# Editing a nanobody against a Kocuria Rieske domain-containing protein

A leucine near the target's N-terminus stood out in the starting model: its backbone hydrogen-bonded to the nanobody's CDR3, while side chains from both CDR2 and CDR3 gathered around it. The target was a Rieske domain-containing protein from Kocuria, possibly just one domain of it.

Target sequence: MALLRLSATEIHAVDQADPATGAHVMARGIVGSRTEAATIASPLHKEIYVLETGECLTDAGLRLGVHPVRVEDGNIVVGLSAA

Starting nanobody: QVQLVESGGGLVQAGGSLRLSCAASGRTSSTYSMGWFRQAPGKEREIVGAISRRGTIIYYADSVRGRVTISRDYAQNTVYLQMNSLKPEDTAVYYCAALRPSKYGDVIVLDEYPYWGQGTQVTVSS

The two are predicted to dock like this:
């Protein structure tokens, strides 16, 4: 799992494994945007994933694992849903 | 490519404190995201915490939250793990680890790193 901070208010948690190749490379992915949604592109392949949902914009059969992340009292909490 | 050397381990009484250091040497150690891990005998290696290359993300595992602080000194190419209120279950070999992230954004990884130090033993007596 990789955690990426894009701004003071934007943190994402994603799987390291690129769904297209199985390689654990997403910490090296290229951050961008499409229609104002934040994206990450695989560094080894052209697949582009929406950071919020994991949806692949270039191959509908692929989905990047994404995980809830929040900040509680200055601490990052990953993989937990608020009840 | 990067060499990581842990130091500061030793024997300490329960309730005590230790500061571990991870000195990074090599071409560009300041471009790495850094993690602290530990492994007790007979247990799987587990994350203690991690700090991103730029310091905008600091993560602590639940088992140590509130008792540890990770900081880094870019001039010395060193990352520190300050451990307080130590317990016997904190006894383990502590490793620092590093990875080269994307130059876009600031990143940590919570599990696998390509570069590891040799470890430093921390023993907490009751």
């Amino acid at each position: 799992m990789a955690l990426l901070r894009l701004s003071a208010t934007e943190i994402h948690a994603v799987d390291q494994a690129d769904p297209a190749t199985g390689a654990h490379v997403m910490a090296r992915g290229i951050v961008g945007s499409r229609t104002e949604a934040a994206t990450i592109a695989s560094p080894l392949h052209k697949e582009i994933y929406v950071l919020e949902t994991g949806e692949c914009l270039t191959d509908a059969g692929l989905r990047l694992g994404v995980h809830p992340v929040r900040v509680e009292d200055g601490n990052i909490v990953v993989g937990l849903s608020a009840a | 490519q990067v060499q990581l050397v842990e130091s500061g381990g030793g024997l300490v009484q329960a309730g005590g404190s230790l500061r571990l250091s991870c000195a990074a040497s090599g071409r560009t150690s300041s471009t790495y995201s850094m993690g602290w891990f530990r492994q007790a005998p007979g247990k799987e290696r587990e994350i203690v915490g991690a700090i991103s290359r730029r310091g905008t993300i600091i993560y602590y595992a639940d088992s140590v939250r509130g008792r540890v602080t990770i900081s880094r000194d870019y001039a010395q190419n060193t990352v520190y793990l300050q451990m307080n209120s130590l317990k016997p279950e904190d006894t383990a070999v502590y490793y620092c680890a590093a990875l080269r992230p994307s130059k876009y954004g600031d990143v940590i990884v919570l599990d696998e790193y390509p570069y590891w130090g040799q470890g430093t033993q921390v023993t907490v007596s009751s």

All structures and binding outcomes here were computed, and none was measured. Numbering runs sequentially along each chain and follows no antibody scheme.

At the start, binder D106, I108 and L110 paired backbone to backbone with target R5, L3 and M1, respectively, much like neighbouring strands in a sheet. From CDR2, binder I57 rested against target L3, L4, R5 and I76. A script chose the edits, all on the binder, and each round was compared with the best design so far, called the baseline.

## Round 1: E112I

E112I in CDR3 left predicted binding essentially unchanged. The glutamate had only grazed target H24, whereas isoleucine packed against it. A hydrocarbon side chain can sit comfortably on a histidine ring, but the closer contact brought no clear benefit, and the starting design remained the baseline.

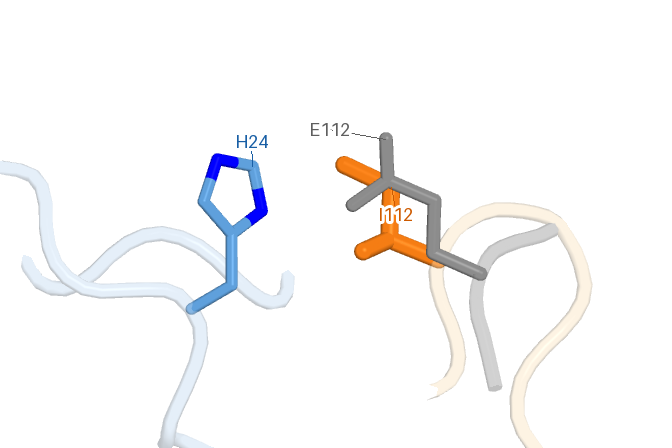
Binder E112I beside target H24, with the old side chain in gray, the new one in orange and target residues in blue. Throughout, dashed lines are the polar contacts of just the one model drawn; the text follows the consensus of the predictions, so the two can differ.

## Round 2: I108Y and E112R

Together, I108Y and E112R in CDR3 made a far poorer predicted binder. I108 had both hydrogen-bonded to and packed against target L3, while E112 lay at the margin near target H24. The variant could not be placed reliably. Tyrosine may have crowded the paired backbones, or arginine may have suited the margin badly, but neither was tested alone.

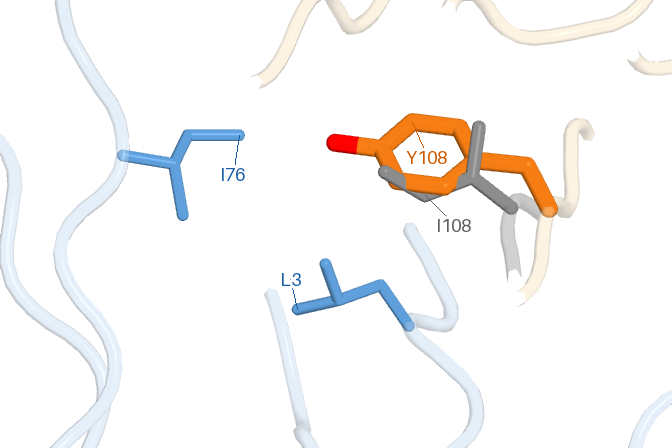
Binder I108Y with target L3 and I76.

## Round 3: V107S

With V107S in CDR3, the design ranked about level with the baseline, so valine stayed. It had touched target L4 and A27. Serine kept the L4 contact and hydrogen-bonded to the A27 backbone, which suggests that a small polar group could make up for some lost hydrophobic packing.

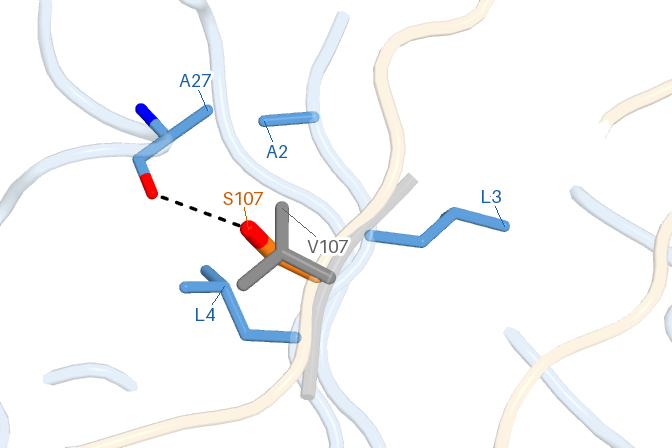
Binder V107S among target A2, L3, L4 and A27.

## Round 4: I57T and I108T

I57T in CDR2 and I108T in CDR3 were predicted to weaken binding greatly. Both isoleucines had covered target L3, with I57 also reaching target L4, R5 and I76. No dependable arrangement emerged for the variant. Threonine keeps the branching but is smaller and more polar, so the pair probably thinned the hydrophobic cover over this patch.

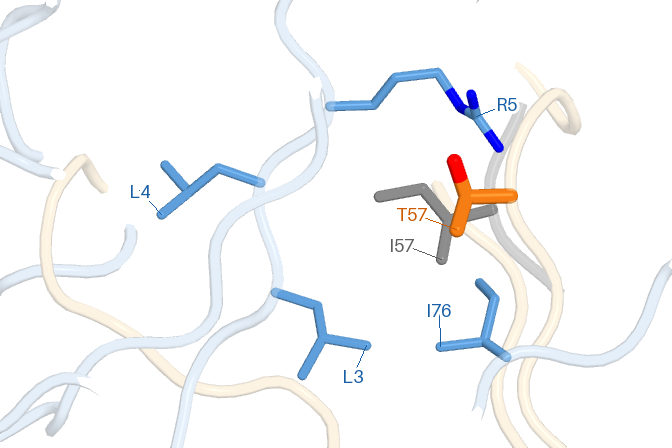
Binder I57T, laid onto the baseline pose, with target L3, L4, R5 and I76.

## Round 5: V107Y and D111V

After V107Y and D111V in CDR3, predicted binding was sharply reduced. V107 had nestled against target L4 and A27, and D111 had hydrogen-bonded to the backbone of target M1. Tyrosine may have been too large, and valine's side chain cannot form a hydrogen bond. With the variant's placement uncertain, either explanation remained possible.

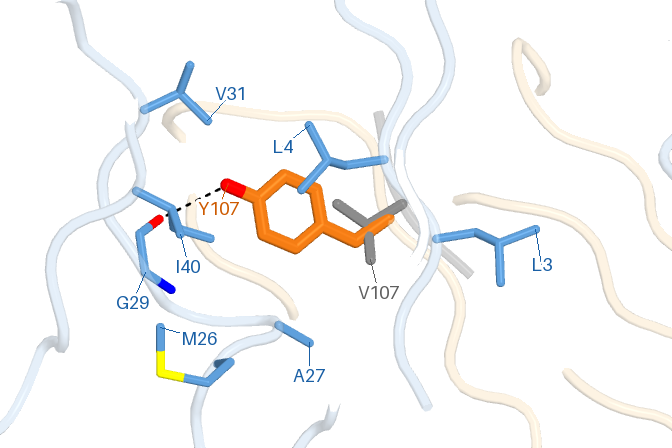
Binder V107Y with nearby target residues, including L4, A27, V31 and I40.

## Round 6: Y59F, R100D and G105Y

Y59F in CDR2, with R100D and G105Y in CDR3, gave a better predicted binder and became the baseline. Y59 had only brushed target I76, while the less polar F59 packed against target V78. Neither D100 nor Y105 held a steady contact, where their predecessors had skimmed target R28 and R5, respectively.

Elsewhere, binder Y104 gained packing with target A27 and R28, and binder L110 with target M1. Hydrogen bonds from binder S102 to target G29 and binder D106 to target R5 dropped out, as did binder V107's contact with target A27. CDR3 seems to have resettled, and no single edit could be credited.

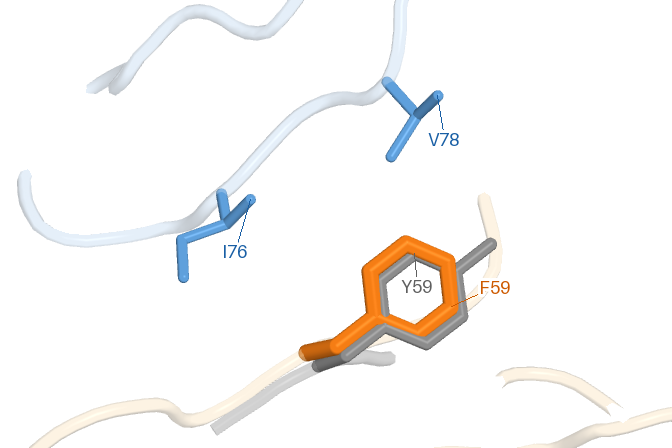
Binder Y59F next to target I76 and V78.

## Round 7: I57V

Shortening a CDR2 side chain with I57V made no real difference to predicted binding. Valine reached the same target residues, L3, L4, R5 and I76, although binder D111 lost its hydrogen bond to target M1. The patch apparently accepted a slightly smaller branched hydrophobe. The baseline kept I57.

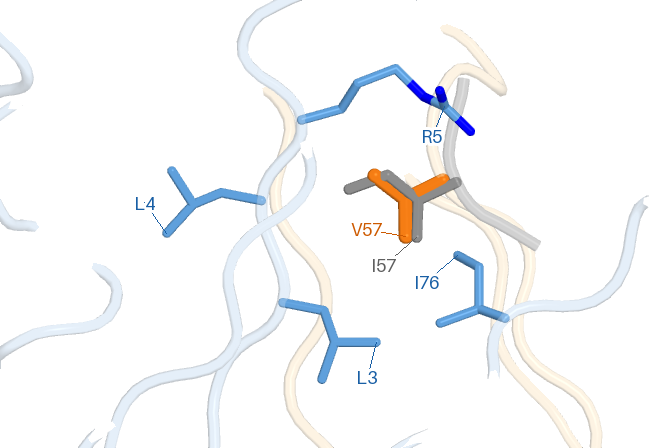
Binder I57V against target L3, L4, R5 and I76.

## Round 8: I57W and V109D

The variant carrying I57W in CDR2 and V109D in CDR3 ranked far worse. I57 had occupied the patch around target L3 and I76, and V109 had lain against target A2 and Q16. The new contacts could not be read with confidence. Tryptophan's bulk, a charge in place of valine, or both could have disrupted the fit.

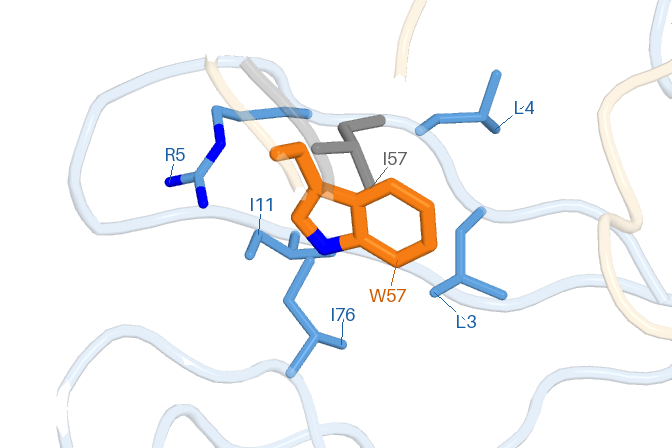
Binder I57W, overlaid on the baseline pose, with target L3, L4, R5, I11 and I76.

## Round 9: E112I

Tried on the current baseline, E112I was predicted to strengthen binding and was carried forward. Here the glutamate had packed against target Q16 and H24 and hydrogen-bonded to H24. Isoleucine retained only the H24 packing.

Binder T56 gained a hydrogen bond to target R5, binder S102 paired with the backbone of target A27, and binder Y105 met target L4. Meanwhile, binder Y104 left target A27 and R28, and binder D111 lost a backbone hydrogen bond to target Q16. Since the same edit was neutral in round 1, its benefit probably depended on how the round 6 edits had arranged the loops.

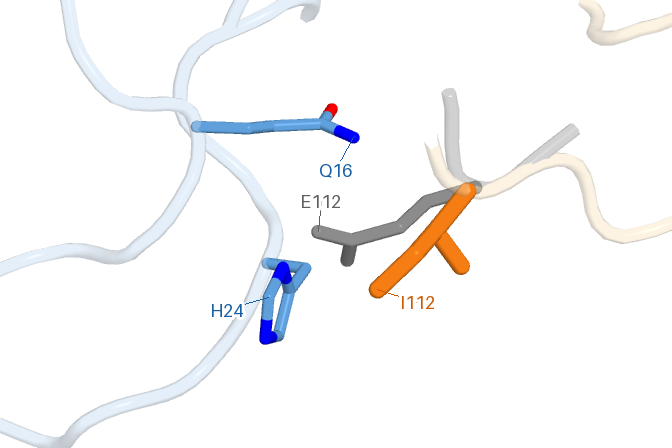
Binder E112I with target Q16 and H24.

## Round 10: Y105R

Y105R in CDR3 reduced predicted binding. By now the tyrosine lay against target L4, L6 and V31 and hydrogen-bonded to the backbone of target G29. Arginine kept only V31, and the hydrogen bonds just gained by binder T56 and S102 disappeared. An aromatic ring with a polar tip seems to have matched this hydrophobic surface better than a flexible, charged chain, and Y105 stayed.

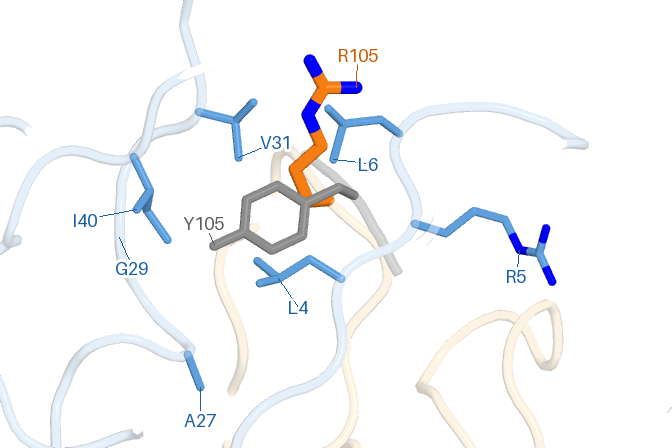
Binder Y105R with surrounding target residues, including L4, L6, G29 and V31.

## Round 11: T56A and D106A

Combining T56A in CDR2 with D106A in CDR3 produced a much poorer predicted binder. Both original residues hydrogen-bonded to target R5 in this baseline, D106 through its backbone. Alanine can still make backbone bonds, so those alone do not explain why the variant lacked a reliable pose. Losing threonine's hydroxyl or a negative charge near the arginine may have mattered.

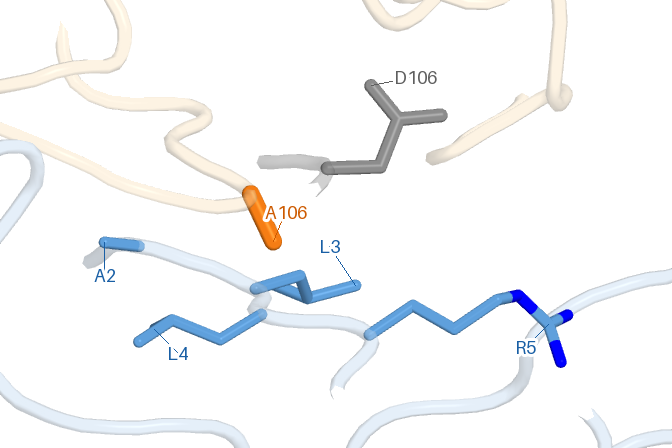
Binder D106A, placed on the baseline pose, beside target A2, L3, L4 and R5.

## Round 12: G55A and L99F

With G55A in CDR2 and L99F in CDR3, predicted binding improved, and both edits entered the baseline. L99 had scarcely reached target A27, but the larger phenylalanine packed against it, while binder S102 lost its backbone bond to that residue. Binder position 55 had no steady target contact before or after. The ring offered a plausible explanation, although alanine might also have helped by restricting CDR2's flexibility.

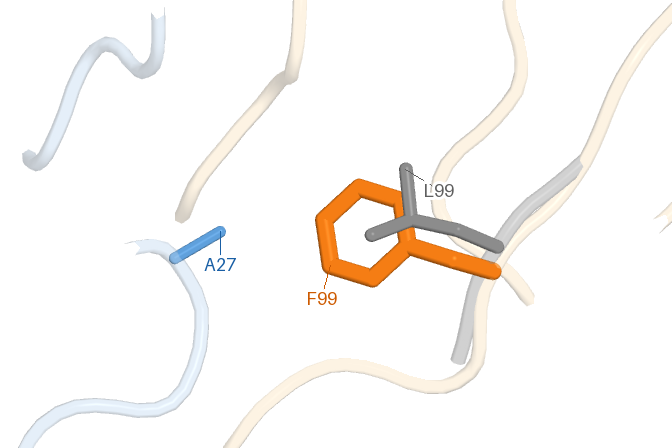
Binder L99F beside target A27.

## Round 13: T56S and I112V

T56S in CDR2 plus I112V in CDR3 ranked about the same as the baseline and was not adopted. Serine preserved the backbone hydrogen bond to target R5. I112 had packed against target H24 and made a backbone hydrogen bond to target Q16, whereas valine only skimmed them. These positions appeared to tolerate modest trimming.

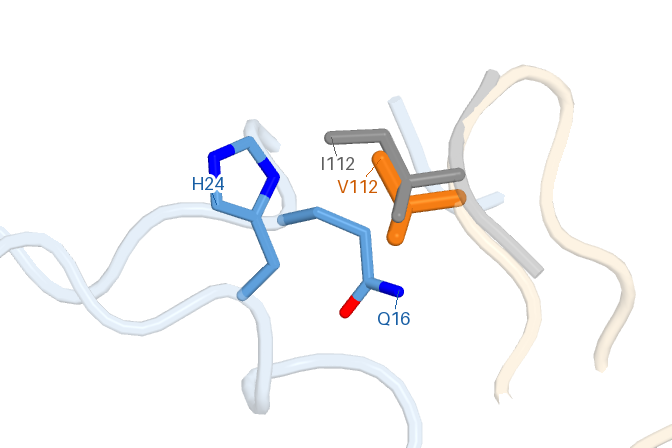
Binder I112V near target Q16 and H24.

## Round 14: L110D

On its own, L110D in CDR3 was predicted to weaken binding severely. Leucine had paired with the backbone of target M1 and packed against target M1 and L3. With aspartate, no convincing complex formed in the model. The likely cost was putting a short, charged group, which prefers water, against hydrophobic side chains.

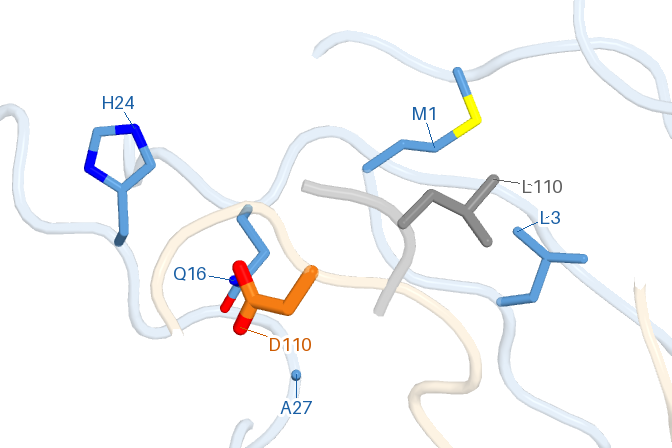
Binder L110D, laid onto the baseline pose, with target M1, L3, Q16, H24 and A27.

## Round 15: F59G, I108M and L110M

F59G in CDR2, together with I108M and L110M in CDR3, ranked much worse. F59 by then made only glancing contact with target I76 and V78, while I108 and L110 held target L3 and M1. The variant's position was uncertain. Methionine is hydrophobic but may have fitted less snugly than the branched residues, and glycine may have loosened CDR2. Their effects could not be separated.

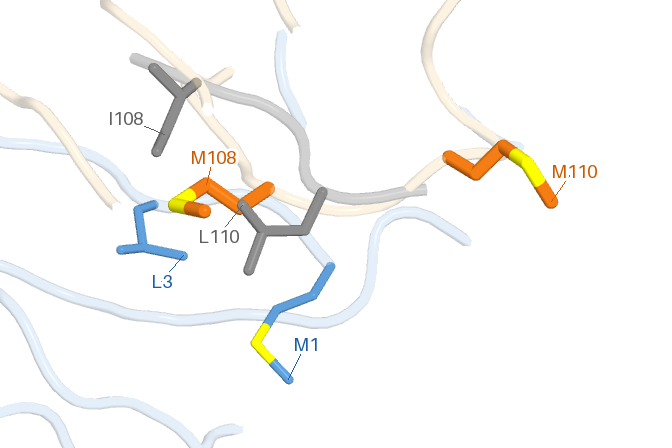
Binder I108M and L110M, overlaid on the baseline pose, with target M1 and L3.

## Round 16: V109D

V109D, this time alone, greatly reduced predicted binding. The CDR3 valine had rested against target Q16, and the aspartate variant had no trustworthy pose. Valine favors an extended backbone much more than aspartate does, so the edit may have disturbed the neighbouring backbone pairing as well as the packing. It could also have accounted for round 8, leaving the effect of I57W unknown.

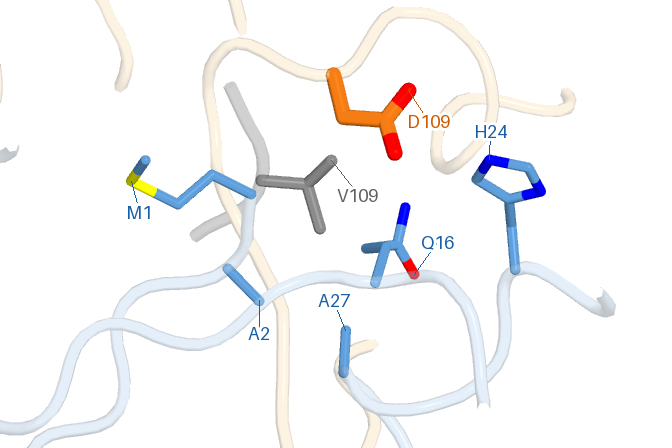
Binder V109D, placed on the baseline pose, among target M1, A2, Q16, H24 and A27.

## Round 17: I58L, D106N and V109G

The set of I58L in CDR2 with D106N and V109G in CDR3 yielded a far poorer predicted binder. I58 had hardly met target I76, D106 had paired with target R5, and V109 had contacted target Q16. The model could not settle on a placement. Glycine plausibly removed packing and slackened the paired segment, though the other edits may have contributed.

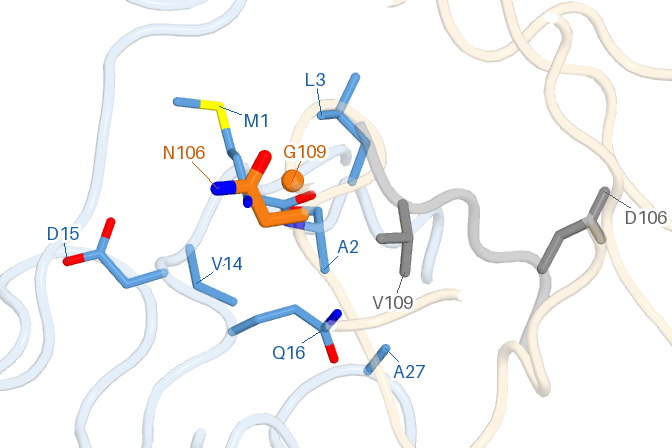
Binder D106N and V109G, laid onto the baseline pose, with target residues including M1, A2, L3 and Q16.

## Round 18: D106N and V107H

With D106N and V107H in CDR3, predicted binding fell steeply, and the baseline stood. D106 had bonded to the backbone of target R5, and V107 had fitted against target L4 and A27. No reliable contacts could be assigned afterwards. Histidine may have been too bulky where valine and serine had fitted, or the loss of aspartate's charge may have been costly.

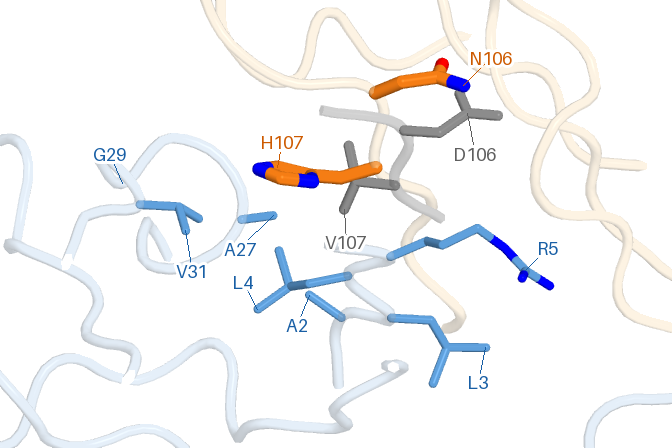
Binder V107H and D106N with target residues including L4, R5, A27 and V31.

## The best design and what the predictions favor

The round 12 design was the best overall, carrying G55A, Y59F, L99F, R100D, G105Y and E112I. It ranked far better than the start, and its interface was predicted with moderate confidence.

Final nanobody: QVQLVESGGGLVQAGGSLRLSCAASGRTSSTYSMGWFRQAPGKEREIVGAISRRATIIFYADSVRGRVTISRDYAQNTVYLQMNSLKPEDTAVYYCAAFDPSKYYDVIVLDIYPYWGQGTQVTVSS

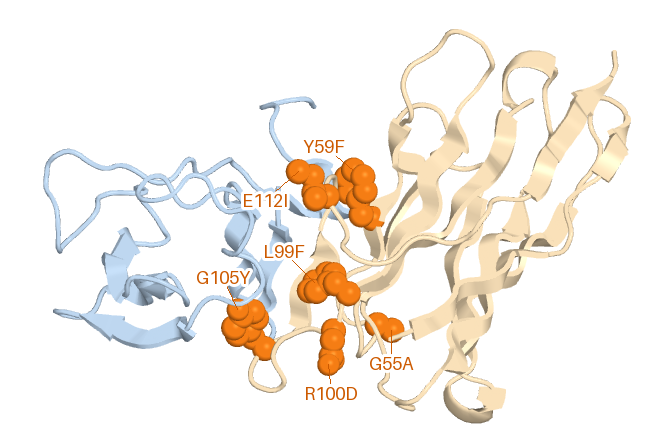
The whole final complex, with the target in pale blue, the binder in pale orange and side chains that differ from the start as orange spheres.

The predictions favor an extended CDR3 whose residues 106, 108 and 110 pair with the backbone of target R5, L3 and M1. Branched hydrophobic side chains suit binder positions 108 to 110. The evidence is clearest at V109 and L110, where aspartate alone was very damaging. Binder I108 and D106 also look worth keeping, although they were only ever changed alongside other residues.

Around that segment, the models favor isoleucine or valine at binder 57 over the target's L3 and I76 patch, a small residue at binder 107, and tyrosine over arginine at binder 105 against target L4, L6 and V31. A branched hydrophobe at binder 112 near target H24 can help, depending on the surrounding sequence. Phenylalanine at binder 99 against target A27 may help too, though it was never tested alone.

The clearest thing to avoid is negative charge at binder 109 or 110. Less certainly, because the edits came in combinations, the predictions also argue against bulky rings at binder 107 or 108 and against stripping the binder's polar side chains near target R5.